# Nanobody design against a Eubacteriales head decoration protein

Target, a head decoration protein from Eubacteriales (possibly a single domain of it): MSLNSSIKHYSDKLIYDSSHEIDAGVFTVTLPTESKAAGTVKRGQIIYFDTTKKEYVLKKGDDGVAAVIAAEDTSYAEDDTEVAVQSYISGTFRESECISDGKLEADDIDTLRIRNIYLK

Starting nanobody (VHH): EVQLVESGGGLVQAGDSLRLSCTASGRALSLATVAWFRQAPGKEREFVSVIDWLTDKTDYADSVRGRFSISADSAKNTVYLQMNSLKPEDTAVYYCAVTVKLSPGLLVSRSDYDHWGQGTQVTVSS

The predicted pose of the binder on its target:
């Protein structure tokens, strides 16, 4: 049961195709401290790197650059300050299945492309 | 097209210091990971130091930790390796290498890097 659901070929909606190498790693994401609530980082969520705070974050803000895409749903508790998120560092993904902080901007798409993350 | 040029190598005595430079042309390194590797005669190219320019994280091989320091100057598109307290064992050709691959961990394998400089010789006599 679990073998079929955890490590398989990616033919779901997020992965567009295998034209580019798909690779992943685990990134520690800093959670907001002001509106603490349990939640989930969803598969397809754009994760930004805040260049001022030097943290991976879910909200782009003024200083965030798009960095990686969450590869799995990862839940966190109300009082968690960070969460470890399996994330794609390369590959070709369907833009319509990505989740961003607000509108996914052209500079976000360009930054991801430079890092071999292609949105189509 | 990125091109990497190392400089600063030379012949020095044990205990001396040298500063190596790796200057990129054709592309800014501000979104890149830059590493130094070295290759002594008869040995495989080995990891020395790395800087992830986006995150400002750095690391070092155990053999150079505390003696070598890596830094970056974005205005000059240049990465430096300050080598203090040099030993004869540090004699090698030093190469800089770059990748745009982002990683949560240290990129210490030669296969992680896409572009390499031509190398600069460092020779430390006893």

Residues are numbered sequentially along each chain, without an antibody numbering scheme. All structures and outcomes here come from modelling, and none has been checked in the laboratory.

The site spans several strands of the target and a helical stretch that includes I114 and R115. In the starting nanobody's CDR2, L54 and T55 rest against target F49, the L54 backbone hydrogen-bonds to target K54, and D56 forms a salt bridge with that same lysine. In CDR3, K101 lies against target I89, L102 against target F27, A67 and R115, and P104 along target G25, V26 and F27.

## CDR3 beside target F27 and A67

The first candidate, L102F, is predicted to diminish binding relative to the starting design. The binder's leucine sits among target F27, A67 and R115, whereas with phenylalanine the model cannot place the nanobody reliably. The ring is also hydrophobic, so its greater size and flat shape are the likelier problem.

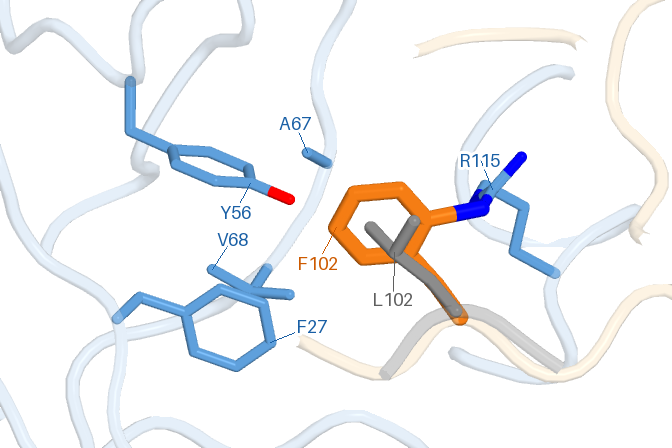
The L102F mutation near target F27, Y56, A67, V68 and R115, with the old side chain in gray, the new one in orange and target residues in blue. Each close-up shows one of several predicted models, with close polar atoms joined by dashes; the text follows the consensus of the predictions, so the two can differ.

## CDR2 at target F49 and K54

T55D is computed to be unfavorable. The binder's threonine packs against target F49, and the aspartate variant has no dependable docked arrangement. A charge that prefers water is probably a poor substitute for threonine's methyl group next to an aromatic ring.

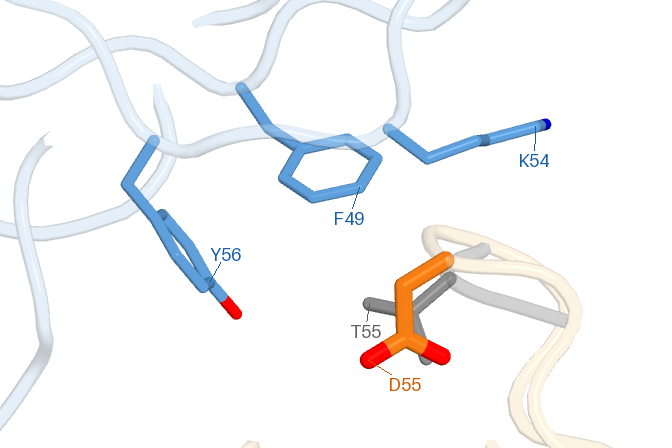
The T55D mutation with target F49, K54 and Y56.

With D56P, predicted binding is reduced. The binder's salt bridge to target K54 is no longer possible, and the nanobody's position becomes uncertain. The missing charge need not be the cause, since proline also removes a backbone NH and restricts the turn that presents binder L54 and T55. The starting design remains the running best.

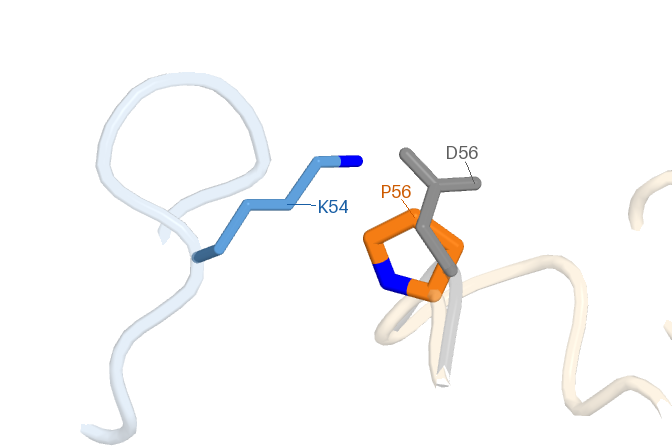
The D56P variant laid onto the earlier design's pose, beside target K54.

## CDR3 from the helix to the strands

V100W is predicted to boost binding and becomes the running best. The binder's valine only grazes target I114, R115 and N116, while tryptophan packs against I114. The larger side chain plausibly bridges a gap and covers nonpolar surface on the helix.

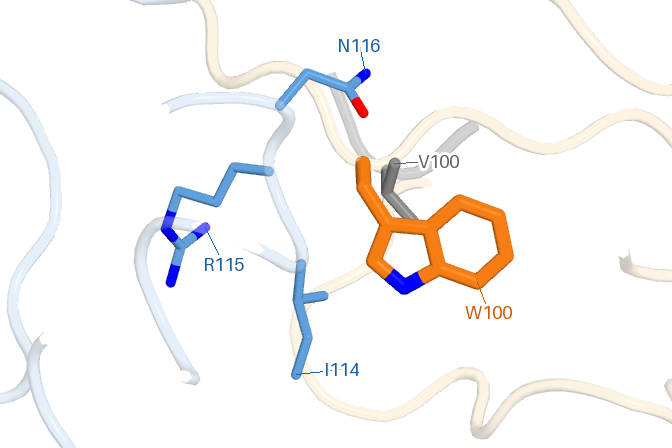
The V100W mutation with target I114, R115 and N116.

Predicted binding is essentially unchanged by W100F. Phenylalanine keeps the contact with target I114, and binder L31 in CDR1 gains a backbone hydrogen bond to target R115. Either aromatic ring appears able to serve here, and the running best keeps tryptophan.

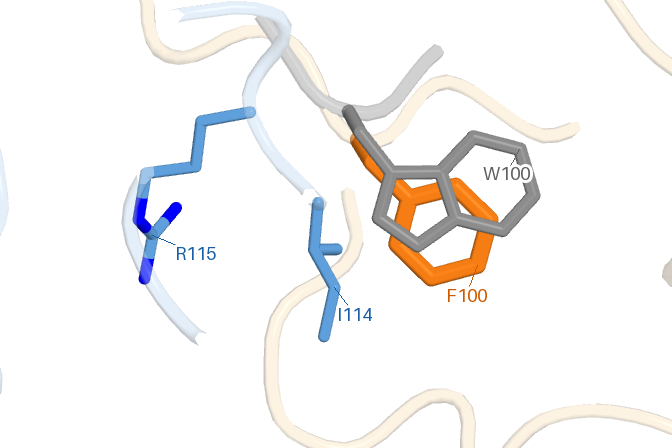
The W100F mutation beside target I114 and R115.

L102E is predicted to be severely damaging. The binder's leucine contacts with target F27, A67 and R115 give way to a complex that cannot be modelled with confidence. Although glutamate could in principle pair with the arginine, the surroundings are largely nonpolar, and burying a carboxylate there probably costs more than it returns.

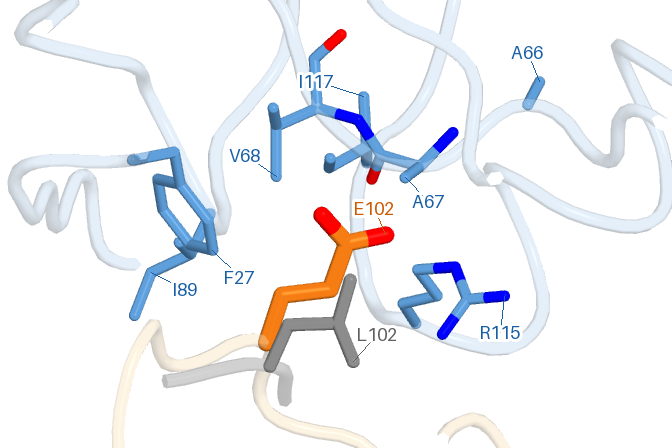
The L102E variant laid onto the earlier design's pose, among target F27, A66, A67, V68, I89, R115 and I117.

The double mutation W100I/P104L is computed to be strongly unfavorable. It replaces both the binder's tryptophan on target I114 and its proline on target G25, V26 and F27, and no reliable binding mode emerges. Isoleucine offers less reach than tryptophan, and leucine lacks proline's backbone constraint. Either could matter, and this candidate cannot separate them.

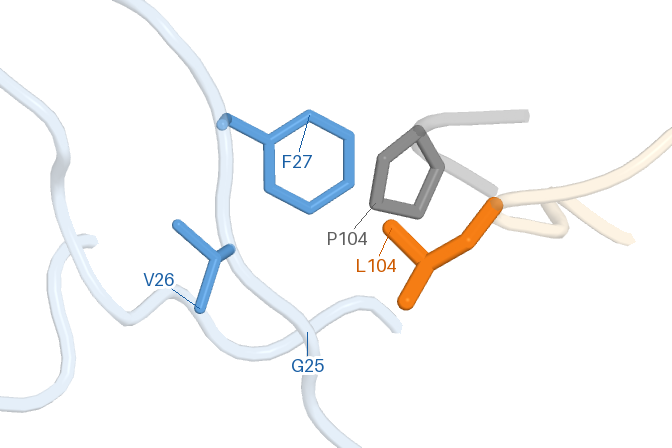
The P104L mutation with target G25, V26 and F27.

L102P is predicted to boost binding greatly, and it joins W100 in the running best. Where leucine meets target F27, A67 and R115, proline meets V68, I89 and R115. Other loops gain too: binder L31 packs against target I114 and makes a backbone hydrogen bond to R115, while binder L54 reaches target V65. A compact, rigid, nonpolar residue may let the whole nanobody seat more closely.

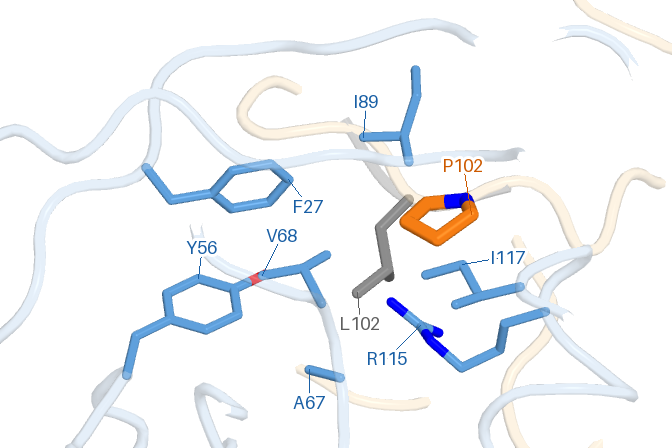
The L102P mutation among target F27, Y56, A67, V68, I89, R115 and I117.

## CDR1 on the helix

L31T reduces predicted binding. The binder's backbone hydrogen bond to target R115 survives, and threonine packs against that arginine, but the contact with target I114 disappears. This suggests that leucine's longer hydrophobic side chain adds something the backbone bond cannot supply.

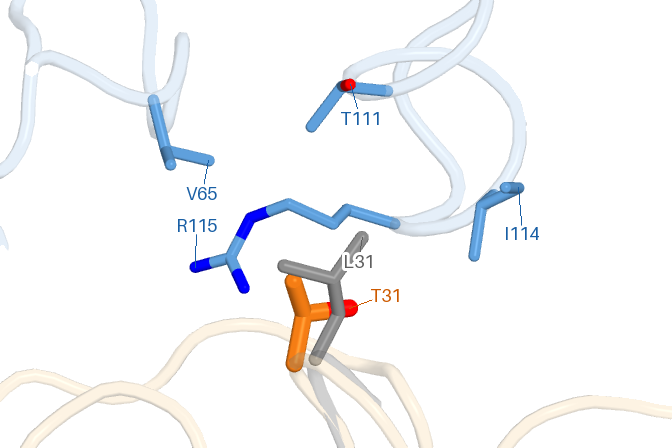
The L31T mutation with target V65, T111, I114 and R115.

## CDR2 and CDR3 around target K54, Y56 and F27

S103D is predicted to diminish binding. At this CDR3 position, serine and aspartate alike only brush target F27 and Y56, so the contacts do not explain the result. A charge near the aromatic rings, or a change in the loop's preferred shape, may be responsible.

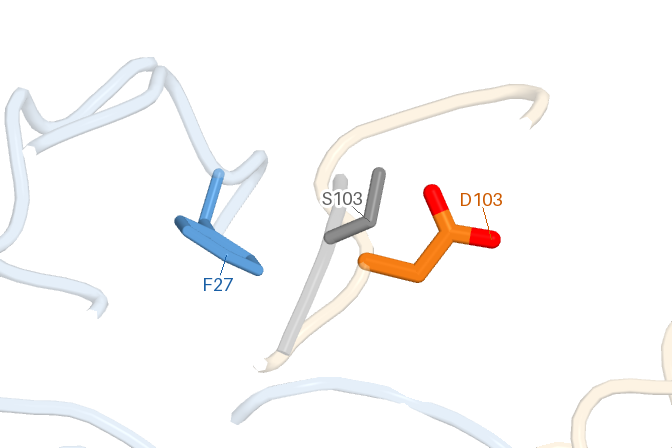
The S103D mutation next to target F27.

D56G is predicted to be tolerated, with no clear gain or loss, so the running best retains aspartate. The binder's D56 both packs against target K54 and forms a salt bridge with it, whereas glycine has no persistent target contact. The ion pair therefore seems dispensable in this design. By inference, D56P suffers more from its backbone restriction than from the lost charge, although it is made in an earlier background.

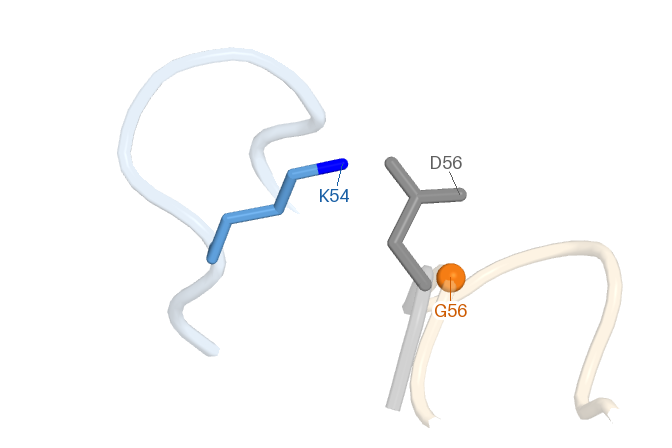
The D56G mutation beside target K54.

With P102F, predicted binding is sharply reduced. Phenylalanine keeps proline's contacts with target V68 and R115 but exchanges I89 for F27 and Y56. Binder K101 also loses target I89, and binder P104 loses target V26. The bulky ring seems to gain its own contacts by displacing its neighbors, which agrees with the unfavorable prediction for L102F.

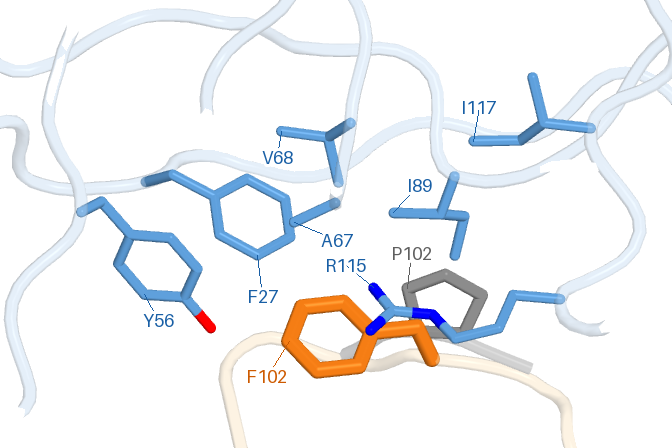
The P102F mutation among target F27, Y56, A67, V68, I89, R115 and I117.

S103G is computed to be highly unfavorable. Like serine, the binder's glycine makes only glancing contact with target F27 and Y56, so again the contacts offer no explanation. Taken with S103D, the result hints that serine helps shape CDR3 between P102 and P104, a segment glycine might leave too flexible.

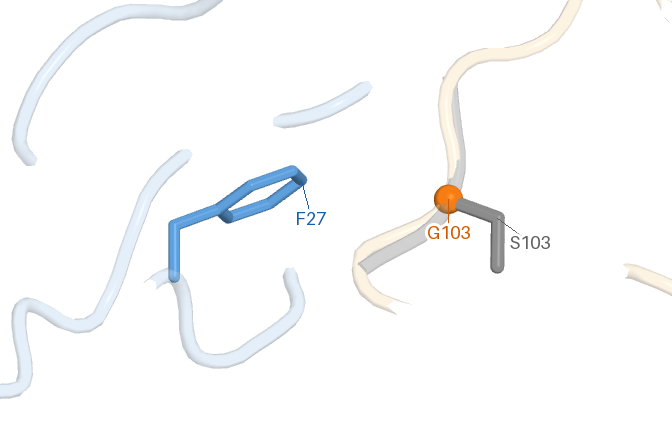
The S103G mutation next to target F27.

## CDR1 and CDR3 around target I114 and R115

Together, R27Q/P102H are predicted to be damaging. In CDR1, the binder's arginine hydrogen-bonds to the backbone of target I114, while glutamine hardly reaches that residue. In CDR3, histidine gives up proline's contacts with target V68, I89 and R115, instead lying against target F27 and Y56 and hydrogen-bonding to the tyrosine. Binder L54 gains a backbone hydrogen bond to target K54, but binder L31 loses its packing on target I114. The new hydrogen bonds apparently do not make up for the losses, though neither mutation can be blamed individually.

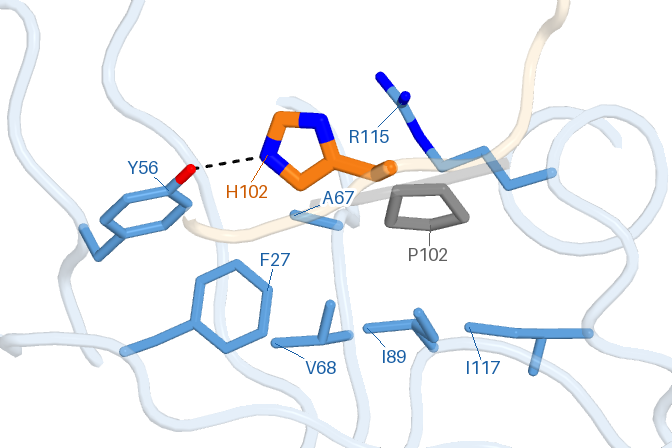
The P102H mutation among target F27, Y56, A67, V68, I89, R115 and I117.

A28I/G105V is predicted to be advantageous, and both mutations enter the running best. In CDR1, alanine has no lasting target contact, whereas isoleucine packs against target I114, and neighboring binder R27 gains a hydrogen bond to target N116. In CDR3, neither glycine nor valine at position 105 engages the target consistently. Extra hydrophobic cover on I114 is a plausible explanation, but valine could also help by stiffening its loop, and neither mutation is tried alone.

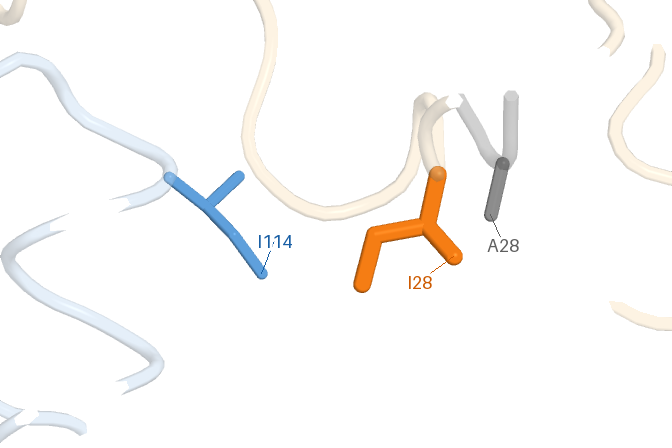
The A28I mutation beside target I114.

## The assembled interface

The best design overall carries A28I/V100W/L102P/G105V. Its predicted binding is greatly improved over the starting nanobody, and its interface is modelled with confidence.

Final sequence: EVQLVESGGGLVQAGDSLRLSCTASGRILSLATVAWFRQAPGKEREFVSVIDWLTDKTDYADSVRGRFSISADSAKNTVYLQMNSLKPEDTAVYYCAVTWKPSPVLLVSRSDYDHWGQGTQVTVSS

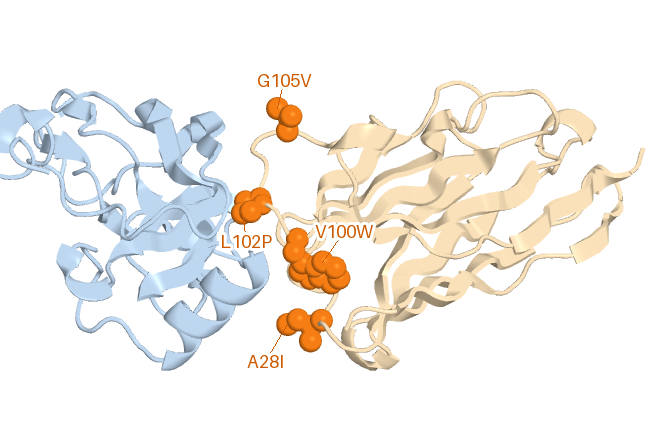
The whole final complex, with the target in pale blue, the binder in pale orange and side chains that differ from the start as orange spheres.

## What the predictions favor

On the target's helix, the predictions favor surrounding I114 with sizeable hydrophobic side chains. The binder does this with I28, L31 and W100, and phenylalanine appears equally suitable at 100. Polar contacts border the patch: binder R27 hydrogen-bonds to target N116 and the I114 backbone, and the binder's L31 backbone bonds to target R115.

At binder position 102, the preference is for compact, nonpolar proline against target V68, I89 and R115. The flanking residues extend the interface across the strands, with binder K101 packing on target I89 and S90 and forming a salt bridge with D23, and binder P104 covering target V26 and F27. Serine is the preferred residue among those tried at 103, despite its marginal contact.

In CDR2, binder L54 covers target F49 and V65, and T55 is favored over aspartate beside F49. Position 56 accepts aspartate or glycine, so its salt bridge appears optional.

The predictions argue against aromatic bulk or glutamate at binder position 102, aspartate at 55 or 103, glycine at 103, proline at 56, and shortening L31 to threonine.